A glycine set in a helix is the most distinctive residue of this site on protein Syd from Alteromonadaceae. Having no side chain, it leaves a bare patch between polar neighbours and a methionine, close to hydrophobic strand residues and an acidic loop. The binder was a nanobody, numbered here sequentially along its chain, as is the target. All structures and binding outcomes were computed, and none was measured at the bench.

Target sequence: MENIVQQSLHKLMRDLQQAAASHPALMTTEFEAELASPCYVGNASQGEPCTWQPVPMEGEYTFANIENALHITLNEQFCKFFTTYWSFNLPVKAEQGNCELLQVCSEEDFERLQQNLIGHLLMKQRLKQPPTLFFGLTDEDDFILSVDNASGEVVLEQVGKLPTRCLAPDLATFIDGLTPAV

Starting nanobody: EVQLVESGGGLVEAGGSLRLSCVASGLTLSRYASAWFRQVPGQEREFVSHISRKGDRTYYADSVKGRFTISRDNAKNAMYLQMNELKPDDTAVYYCAAGQGDIYVALLAEKYDFWGQGTQVTVSS

Here is the predicted structure of the unmutated complex.
């Protein structure tokens, strides 16, 4: 049974792909052969612009190693959000302004996401703050978008500080309100 | 051998400016997130500023926001800290650092694998 956040993400991916017909930069990124991303389309030379497309993530990718190491259960919508597609980051527009949703473009990138998430969660523990799960970047460099792990709410968080605003009741609802950043 | 070498420190009057440089050898800075930390004797290292691996996002400690600017020049394999409106409280040894963590762990000194030896900045009143 597909999680509701995956349905929200499928719609957003279709919207981005449709918008890219008129705004190709939405789905163009620098080619980096070392990434070994399945998302690249066509032939490109190192460092040159390359079209990309999201690719359904096949195989069994989970956050079980983090959950076991930190004795924590991660929010299910967050986990499905990062394990549905291989993709580059998604340029989107929220009610509050432009933002960029994180994705993972390769297995190496998934490992990097996990290392950063572990570091972030340990930082929250050290600061005696509740765990949050980052998933996006805002127009302001030090403000990020996170899921509050206990409540499932999408929150605006400044790095190193407690979240300041609730933006949506859950990740799927937040994604449903997004449009491509044209 | 990996080496990060800071320069540009010195004595400056309050309200003045300095530009710190950090040149890397033995590693390619564009593959790492980069940061500046500072330390006053007897205190723990304090986060100052961070620039992401791609160079497209920056983060600053509240005490320096608006006055300091981090930047990076990948062609020169160097990072910089432009320090304006200096205050006596900015007096410290400044360290550049590089590591694999991104903005989400920018505050954590242990997420930076490579460190310079430091450059002294002294701000007189």
């Amino acid at each position: 049974m597909e999680n509701i956040v995956q349905q929200s993400l499928h719609k957003l991916m279709r919207d981005l792909q449709q918008a890219a017909a008129s705004h190709p930069a939405l789905m163009t990124t620098e080619f980096e052969a070392e990434l070994a991303s399945p998302c690249y389309v066509g032939n490109a030379s190192q460092g040159e612009p390359c079209t990309w497309q999201p690719v359904p993530m096949e195989g069994e990718y989970t956050f079980a190693n983090i959950e076991n190491a930190l004795h924590i259960t991660l929010n299910e919508q967050f986990c499905k959000f990062f394990t549905t597609y291989w993709s580059f980051n998604l340029p989107v527009k929220a009610e509050q302004g432009n933002c960029e949703l994180l994705q993972v473009c390769s297995e190496e990138d998934f490992e990097r996401l996990q290392q950063n998430l572990i570091g972030h969660l340990l930082m929250k523990q050290r600061l005696k703050q509740p765990p949050t799960l980052f998933f996006g970047l805002t127009d302001e460099d030090d403000f990020i978008l996170s899921v509050d792990n206990a409540s499932g709410e999408v929150v605006l968080e400044q790095v190193g500080k407690l979240p300041t605003r609730c933006l949506a009741p859950d990740l799927a609802t937040f994604i449903d309100g997004l449009t491509p950043a044209v | 051998e990996v080496q990060l070498v800071e320069s540009g420190g010195g004595l400056v009057e309050a309200g003045g400016s300095l530009r710190l440089s950090c040149v890397a050898s033995g590693l390619t800075l564009s593959r790492y997130a980069s940061a500046w930390f500072r330390q006053v004797p007897g205190q723990e290292r304090e986060f100052v500023s961070h620039i992401s691996r791609k160079g497209d996002r920056t983060y600053y400690a509240d005490s320096v926001k608006g006055r300091f600017t981090i930047s990076r020049d990948n062609a020169k394999n160097a990072m910089y800290l432009q320090m304006n409106e200096l205050k006596p409280d900015d007096t410290a040894v400044y360290y550049c650092a590089a590591g694999q963590g991104d903005i989400y762990v920018a505050l954590l000194a242990e997420k930076y694998d490579f460190w310079g030896q430091g450059t002294q900045v002294t701000v007189s009143s």

In the starting model, the binder's CDR3 lay against the target's helix and strands, while CDR2 met the acidic loop. Each candidate carried two binder mutations and was compared with the parent, the best design up to that point.

## Candidate 1: R57G and G101S

Arg57 in CDR2 had packed against the target's Leu137 and Asp141 and hydrogen-bonded to the backbone of Thr138 and Glu140. Gly101 in CDR3 had only grazed target Asn116. Together, R57G and G101S were predicted to weaken binding greatly, and no reliable pose emerged. Losing the arginine's hold on the acidic loop was the likelier cause, although the serine may have contributed.

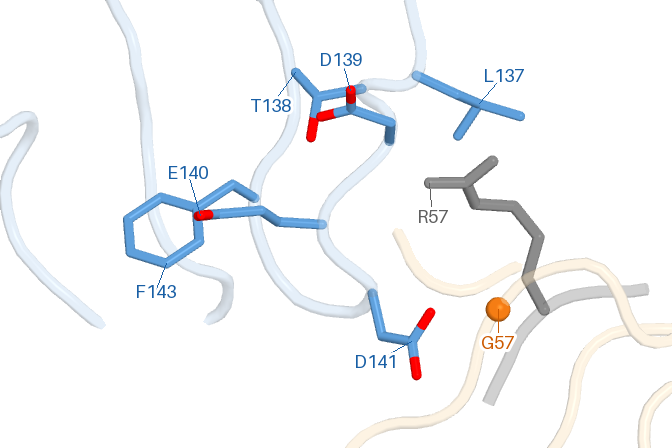
R57G beside target Leu137, Thr138, Glu140 and Asp141, with the old side chain gray, the new residue orange and the target's residues blue. These views use one predicted model apiece and draw its polar contacts as dashes; the text follows the consensus of the predictions, so the two can differ.

## Candidate 2: Y59S and L108F

Tyr59 in CDR2 had rested on the target's Asp142 and Val159, bonding to the latter's backbone, and Leu108 in CDR3 had touched Met123. With Y59S and L108F, the complex was expected to be far less stable. The model could not place the binder with confidence. Serine may have been too small to cover the valine, and phenylalanine too bulky beside the helix.

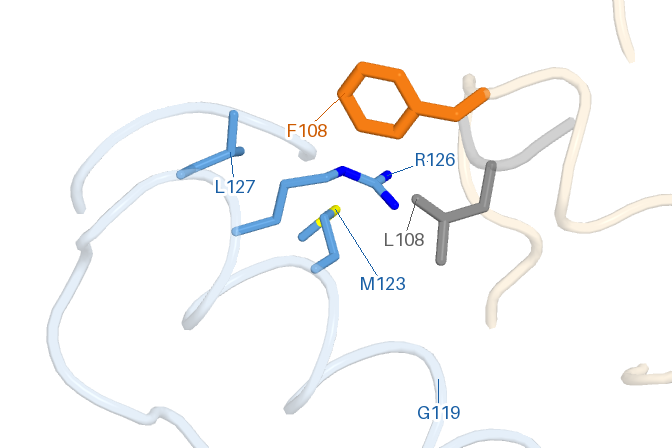
L108F near target Gly119, Met123 and Arg126.

## Candidate 3: R53L and Q100K

Arg53 in CDR2 had sat near the like-charged target Arg112, while Gln100 in CDR3 had brushed Arg112, Gln115 and Asn116. The candidate bearing R53L and Q100K came out about level with the parent in predicted binding and was not kept. Neither new residue held a steady contact. Both positions may have mattered little, or removing one positive charge may have been offset by adding another.

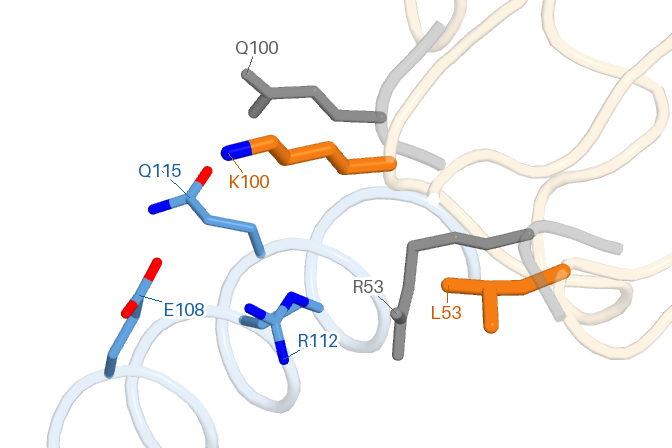
R53L and Q100K near target Glu108, Arg112 and Gln115.

## Candidate 4: Y59L and L107Y

Binder residues Tyr59 and Leu107 had both leaned on target Val159, the tyrosine also touching Asp142. According to the model, Y59L with L107Y probably raised affinity, and this candidate became the parent. Leu59 kept the packing without the backbone hydrogen bond. Tyr107 spanned target Met123, Val159 and Gly160, and binder Ile103 gained contact with Asp141. Broader coverage of nonpolar surface plausibly explained the gain, though neither mutation could be credited alone.

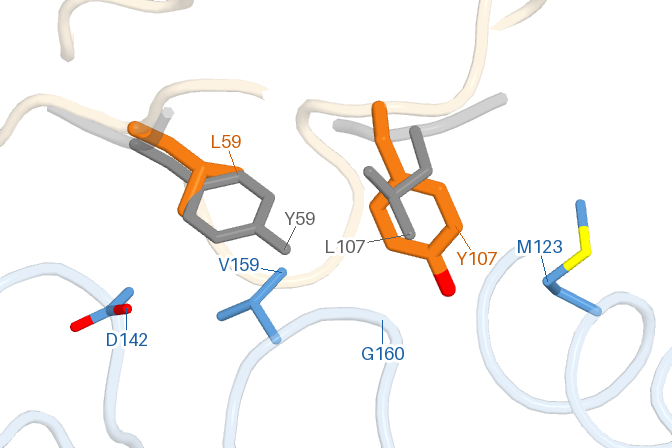
Y59L and L107Y against target Met123, Asp142, Val159 and Gly160.

## Candidate 5: V105A and L108V

In the new parent, Val105 had touched the target's Asn116 and His120, and Leu108 its Gly119 and Met123. On applying V105A and L108V, the predicted association strengthened, and both were carried forward. Ala105 settled on Gly119, while Val108 kept the leucine's partners. The binder's Tyr104 gained a backbone hydrogen bond to His120, and its Lys111 reached Gln115 and Gly119, although the recent Asp141 and Gly160 contacts lapsed. Smaller side chains probably let CDR3 sit closer to the bare patch of helix.

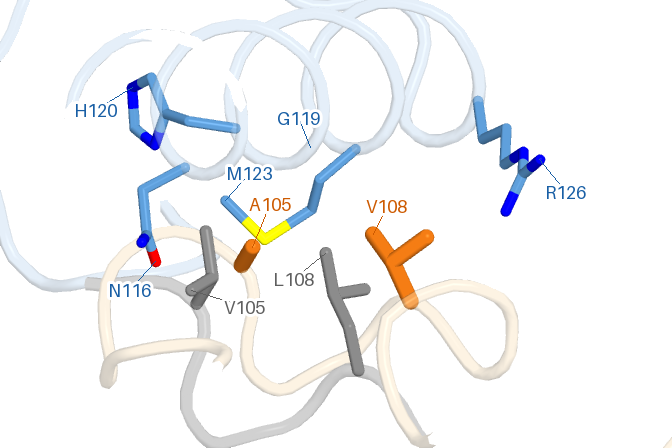
V105A and L108V facing target Asn116, Gly119, His120 and Met123.

## Candidate 6: Q100S and Y104M

Gln100 had lain at the edge of the target's Arg112 and Asn116. Tyr104 had packed among target Leu102, Phe134, Leu137 and Ile144, besides bonding to His120. Q100S and Y104M in the binder weakened predicted binding. Ser100 made a backbone hydrogen bond to Asn116, but Met104 retained only Phe134 and Ile144. Binder Arg57 traded two backbone bonds for a salt bridge with Asp141, and Ala105 left Gly119. The loop appeared to have shifted, and either mutation could have been responsible.

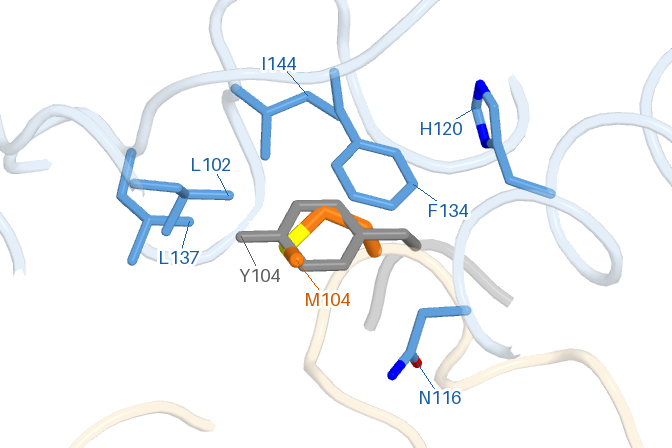
Y104M among target Leu102, His120, Phe134, Leu137 and Ile144.

## Candidate 7: Q100S and A105V

Here Q100S, at the glutamine skirting target Arg112 and Asn116, was paired with A105V, at the alanine resting on Gly119. The resulting complex was modelled as less stable. Ser100 remained peripheral, and Val105 touched Asn116, Gly119 and His120. However, the binder's Asp102 and Tyr104 lost their backbone hydrogen bonds, and Val108 lost Gly119, despite some new contacts elsewhere. The valine may have propped the loop off the helix, though Q100S had now appeared in two weaker candidates.

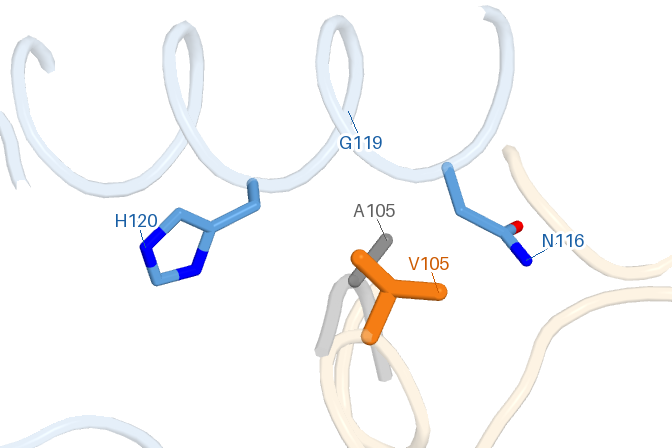
A105V against target Asn116, Gly119 and His120.

## Candidate 8: L59Y and V108S

Leu59 had covered the target's Asp142 and Val159, and Val108 its Gly119 and Met123. The combination of L59Y and V108S fell far behind the parent in predicted binding and yielded no dependable pose. Since the starting design had docked with Tyr59, suspicion fell more on the serine, a small polar group that would cover the methionine poorly.

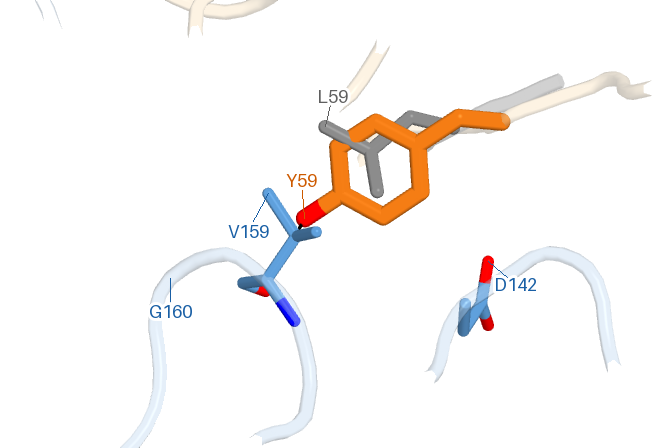
L59Y beside target Asp142, Val159 and Gly160.

## Candidate 9: R57H and Y104K

Arg57 had bonded to the target backbone at Thr138, Glu140 and Asp141, while Tyr104 had occupied the hydrophobic patch around Phe134. By the model's estimate, R57H with Y104K sharply lowered affinity, leaving the binder's position uncertain. Histidine lacks arginine's reach and its several hydrogen-bond donors, and lysine would bring a charge into nonpolar surroundings. Either could have accounted for the loss.

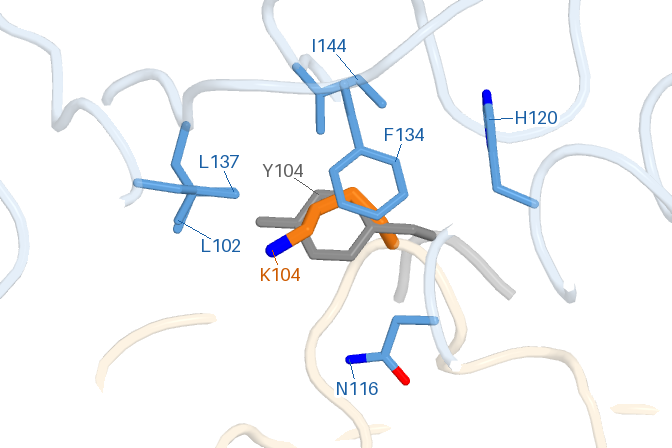
Y104K with target Leu102, Phe134, Leu137 and Ile144.

## Candidate 10: A105N and V108Y

Binder residues Ala105 and Val108 had shared target Gly119, with the valine also on Met123. When A105N and V108Y were introduced, the computed association weakened greatly. Asn105 bonded to the backbone of Asn116, and Tyr108 kept the valine's partners, but the binder's Asp102, Tyr104 and Lys111 all lost hydrogen bonds to the helix. The extra bulk probably prevented a close approach.

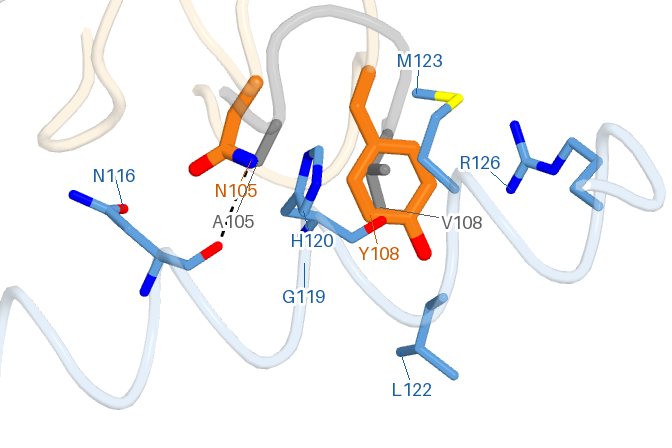
A105N and V108Y against target Asn116, Gly119, His120 and Met123.

## Candidate 11: G101D and I103E

Gly101 had made only glancing contact with target Asn116, as had Ile103 with Asp141 and Val159. G101D and I103E were predicted to impair binding severely, and no credible pose was found. Such light contacts did not explain the result. The added carboxylates may have been repelled by the target's acidic loop, or CDR3 may have needed the glycine's flexibility.

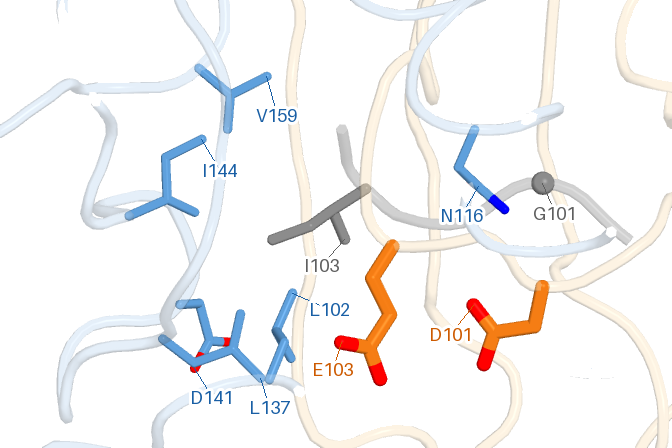
G101D and I103E, laid onto the parent's pose, near target Asn116, Asp141 and Val159.

## Candidate 12: Y104W and Y107D

Tyr104 had nestled against the target's Phe134 and neighbouring hydrophobic residues, and Tyr107 had bridged Met123 and Val159. With Y104W and Y107D, the complex was expected to be much less stable. Its geometry was left unresolved. Tryptophan may have overfilled the space, while aspartate would have replaced a broad ring with a charge on nonpolar surface.

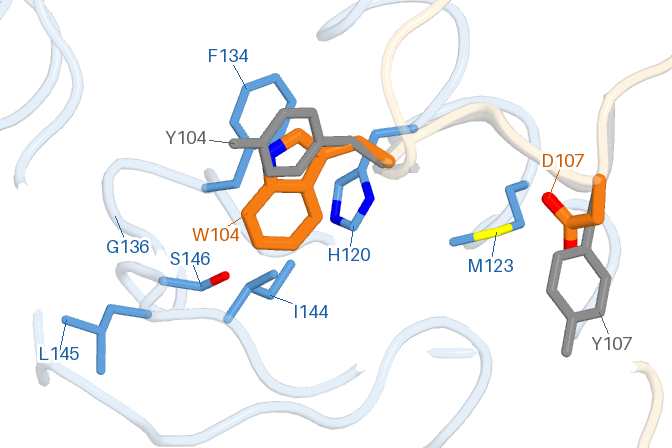
Y104W and Y107D, laid onto the parent's pose, near target His120, Met123, Phe134 and Ile144.

## Candidate 13: D56S and R57K

Asp56 in CDR2 had grazed target Asp141, and Arg57 had held the same loop through packing and backbone bonds. D56S with R57K came out behind the parent in predicted binding. Ser56 stayed marginal. Lys57 still packed on Leu137 and Asp141 but bonded only to Thr138. Positive charge alone therefore seemed insufficient, probably because arginine's guanidinium group can engage several backbone carbonyls at once.

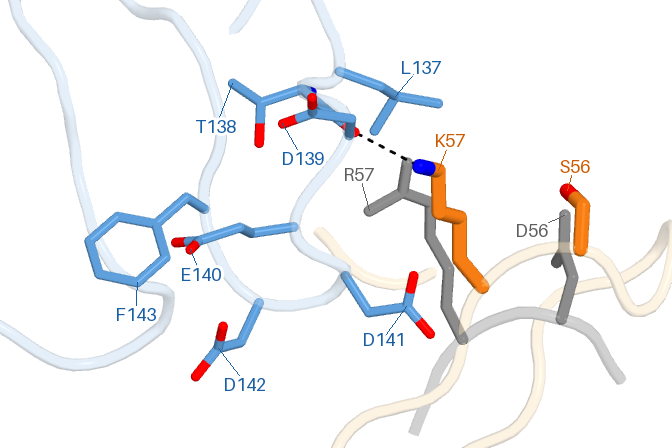
D56S and R57K beside target Leu137, Thr138, Glu140 and Asp141.

## Candidate 14: Y104M and K111V

Tyr104 had sat in the target's Phe134 patch, while Lys111 in CDR3 had bonded to Gln115 and touched Gly119. In the model, Y104M with K111V probably increased affinity, and the pair passed into a new parent. Met104 packed on Asn116 and Phe134 and preserved the backbone bond to His120, whereas Val111 scarcely met the target. Binder Arg53 gained a salt bridge with Glu32, and Ala105 reached Asn116. These contacts did not clearly explain the gain. Because Y104M had fared worse alongside Q100S, the accompanying mutation appeared to matter.

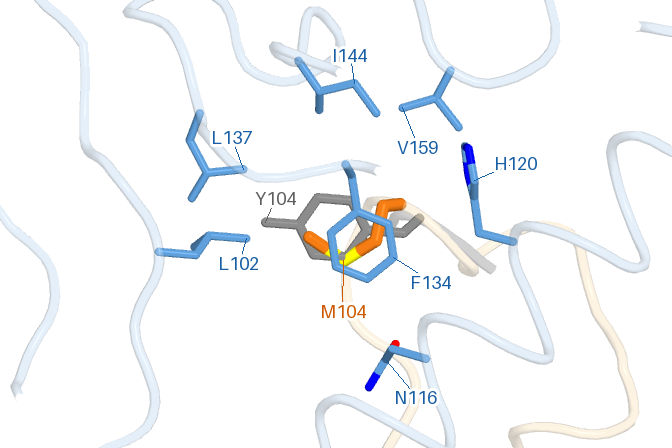
Y104M among target Asn116, His120, Phe134 and Ile144.

## Candidate 15: A105Q and V108F

Ala105 had lain on the target's Asn116 and Gly119, and Val108 on Gly119 and Met123. Once A105Q and V108F were applied, the predicted association became far weaker. Gln105 added His120 and a bond to the Asn116 backbone, and Phe108 added Leu122, but binder Asp102 lost its backbone bond to Asn116. As with candidate 10, larger residues touched the helix readily yet probably disturbed the seating of the loop.

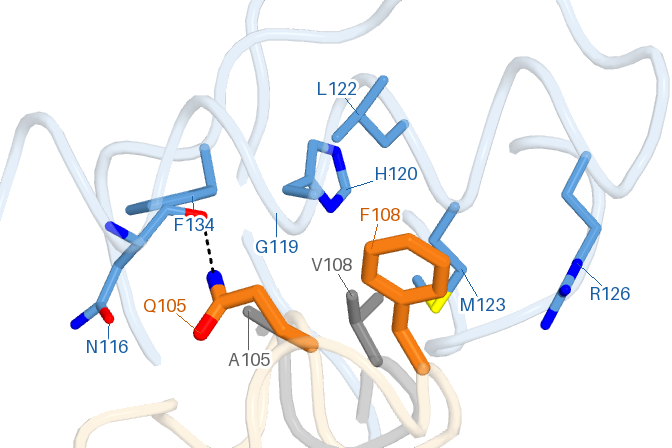
A105Q and V108F against target Asn116, Gly119, Leu122 and Met123.

## Candidate 16: L59I and Y107N

Leu59 and Tyr107 had flanked target Val159, also touching Asp142 and Met123 respectively. L59I and Y107N in the binder reduced predicted binding. Ile59 retained both of the leucine's partners, but Asn107 reached only Met123, and binder Ala105 slipped off Gly119. The shorter, polar asparagine was the likelier cause, since it no longer linked the helix to Val159.

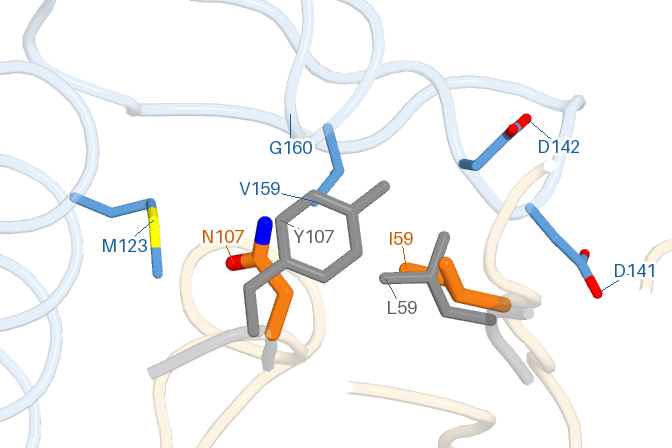
L59I and Y107N near target Met123, Asp142 and Val159.

## Candidate 17: L59K and V111Q

Leu59 had packed on the target's Asp142 and Val159, and Val111 had lightly touched Gln115 and Gly119. Given L59K and V111Q, the complex was computed to be far less stable. Lys59 formed a salt bridge with Asp142 and bonded to the Val159 backbone, while Gln111 bonded to Gln115 and Asn116. Meanwhile, binder Arg57 exchanged two backbone bonds for a salt bridge, and Met104 lost its bond to His120. The new polar contacts seemed to come at the expense of more useful ones.

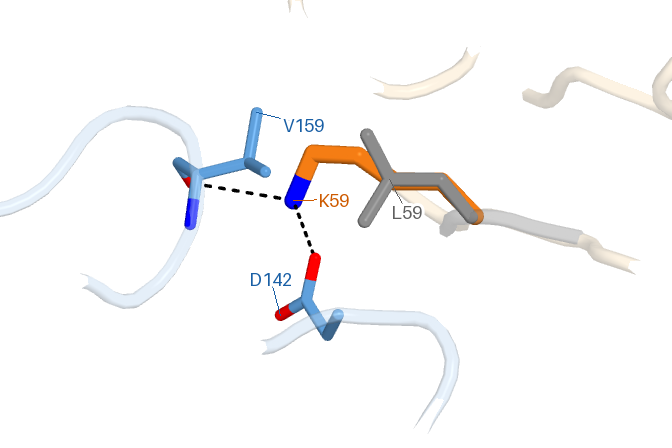
L59K beside target Asp142 and Val159.

## The resulting design and the site's preferences

Candidate 14 was the best overall, carrying Y59L, Y104M, V105A, L107Y, L108V and K111V. Its interface was modelled with confidence, and its predicted binding far exceeded that of the starting nanobody.

Final sequence: EVQLVESGGGLVEAGGSLRLSCVASGLTLSRYASAWFRQVPGQEREFVSHISRKGDRTLYADSVKGRFTISRDNAKNAMYLQMNELKPDDTAVYYCAAGQGDIMAAYVAEVYDFWGQGTQVTVSS

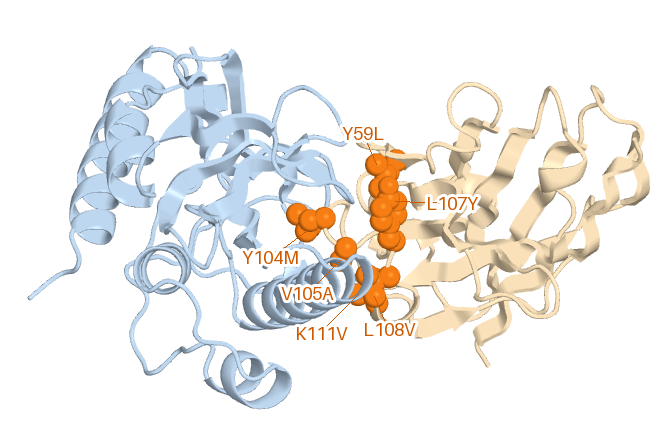
The whole final complex, with the target pale blue, the binder pale orange and side chains differing from the start shown as orange spheres.

Because mutations came in pairs, preferences at single positions remained inferences. The predictions favored arginine at binder position 57, bonding to the backbone of the target's acidic loop, and leucine at 59 with tyrosine at 107, covering target Val159 and Met123. Against the helix at Gly119, they favored compact nonpolar residues, alanine at 105 and valine at 108, with the backbone of binder residues 102 and 104 bonded to Asn116 and His120. Position 104 suited an uncharged side chain against Phe134, either tyrosine or, together with Val111, methionine. Salt bridges from the binder's Arg31, Asp62, Lys65 and Glu110 to the target's Glu34, Lys161, Asp142 and Arg126 were present in both the starting and final designs, but were never varied.

The predictions argued against replacing Arg57, adding bulk at 105 or 108, and placing acidic residues at 101 and 103. They also disfavored lysine or tryptophan at 104, and small polar or charged residues at 59, 107 and 108. Extra side-chain contacts were best avoided when they cost the hydrogen bonds holding the binder's loops against the target.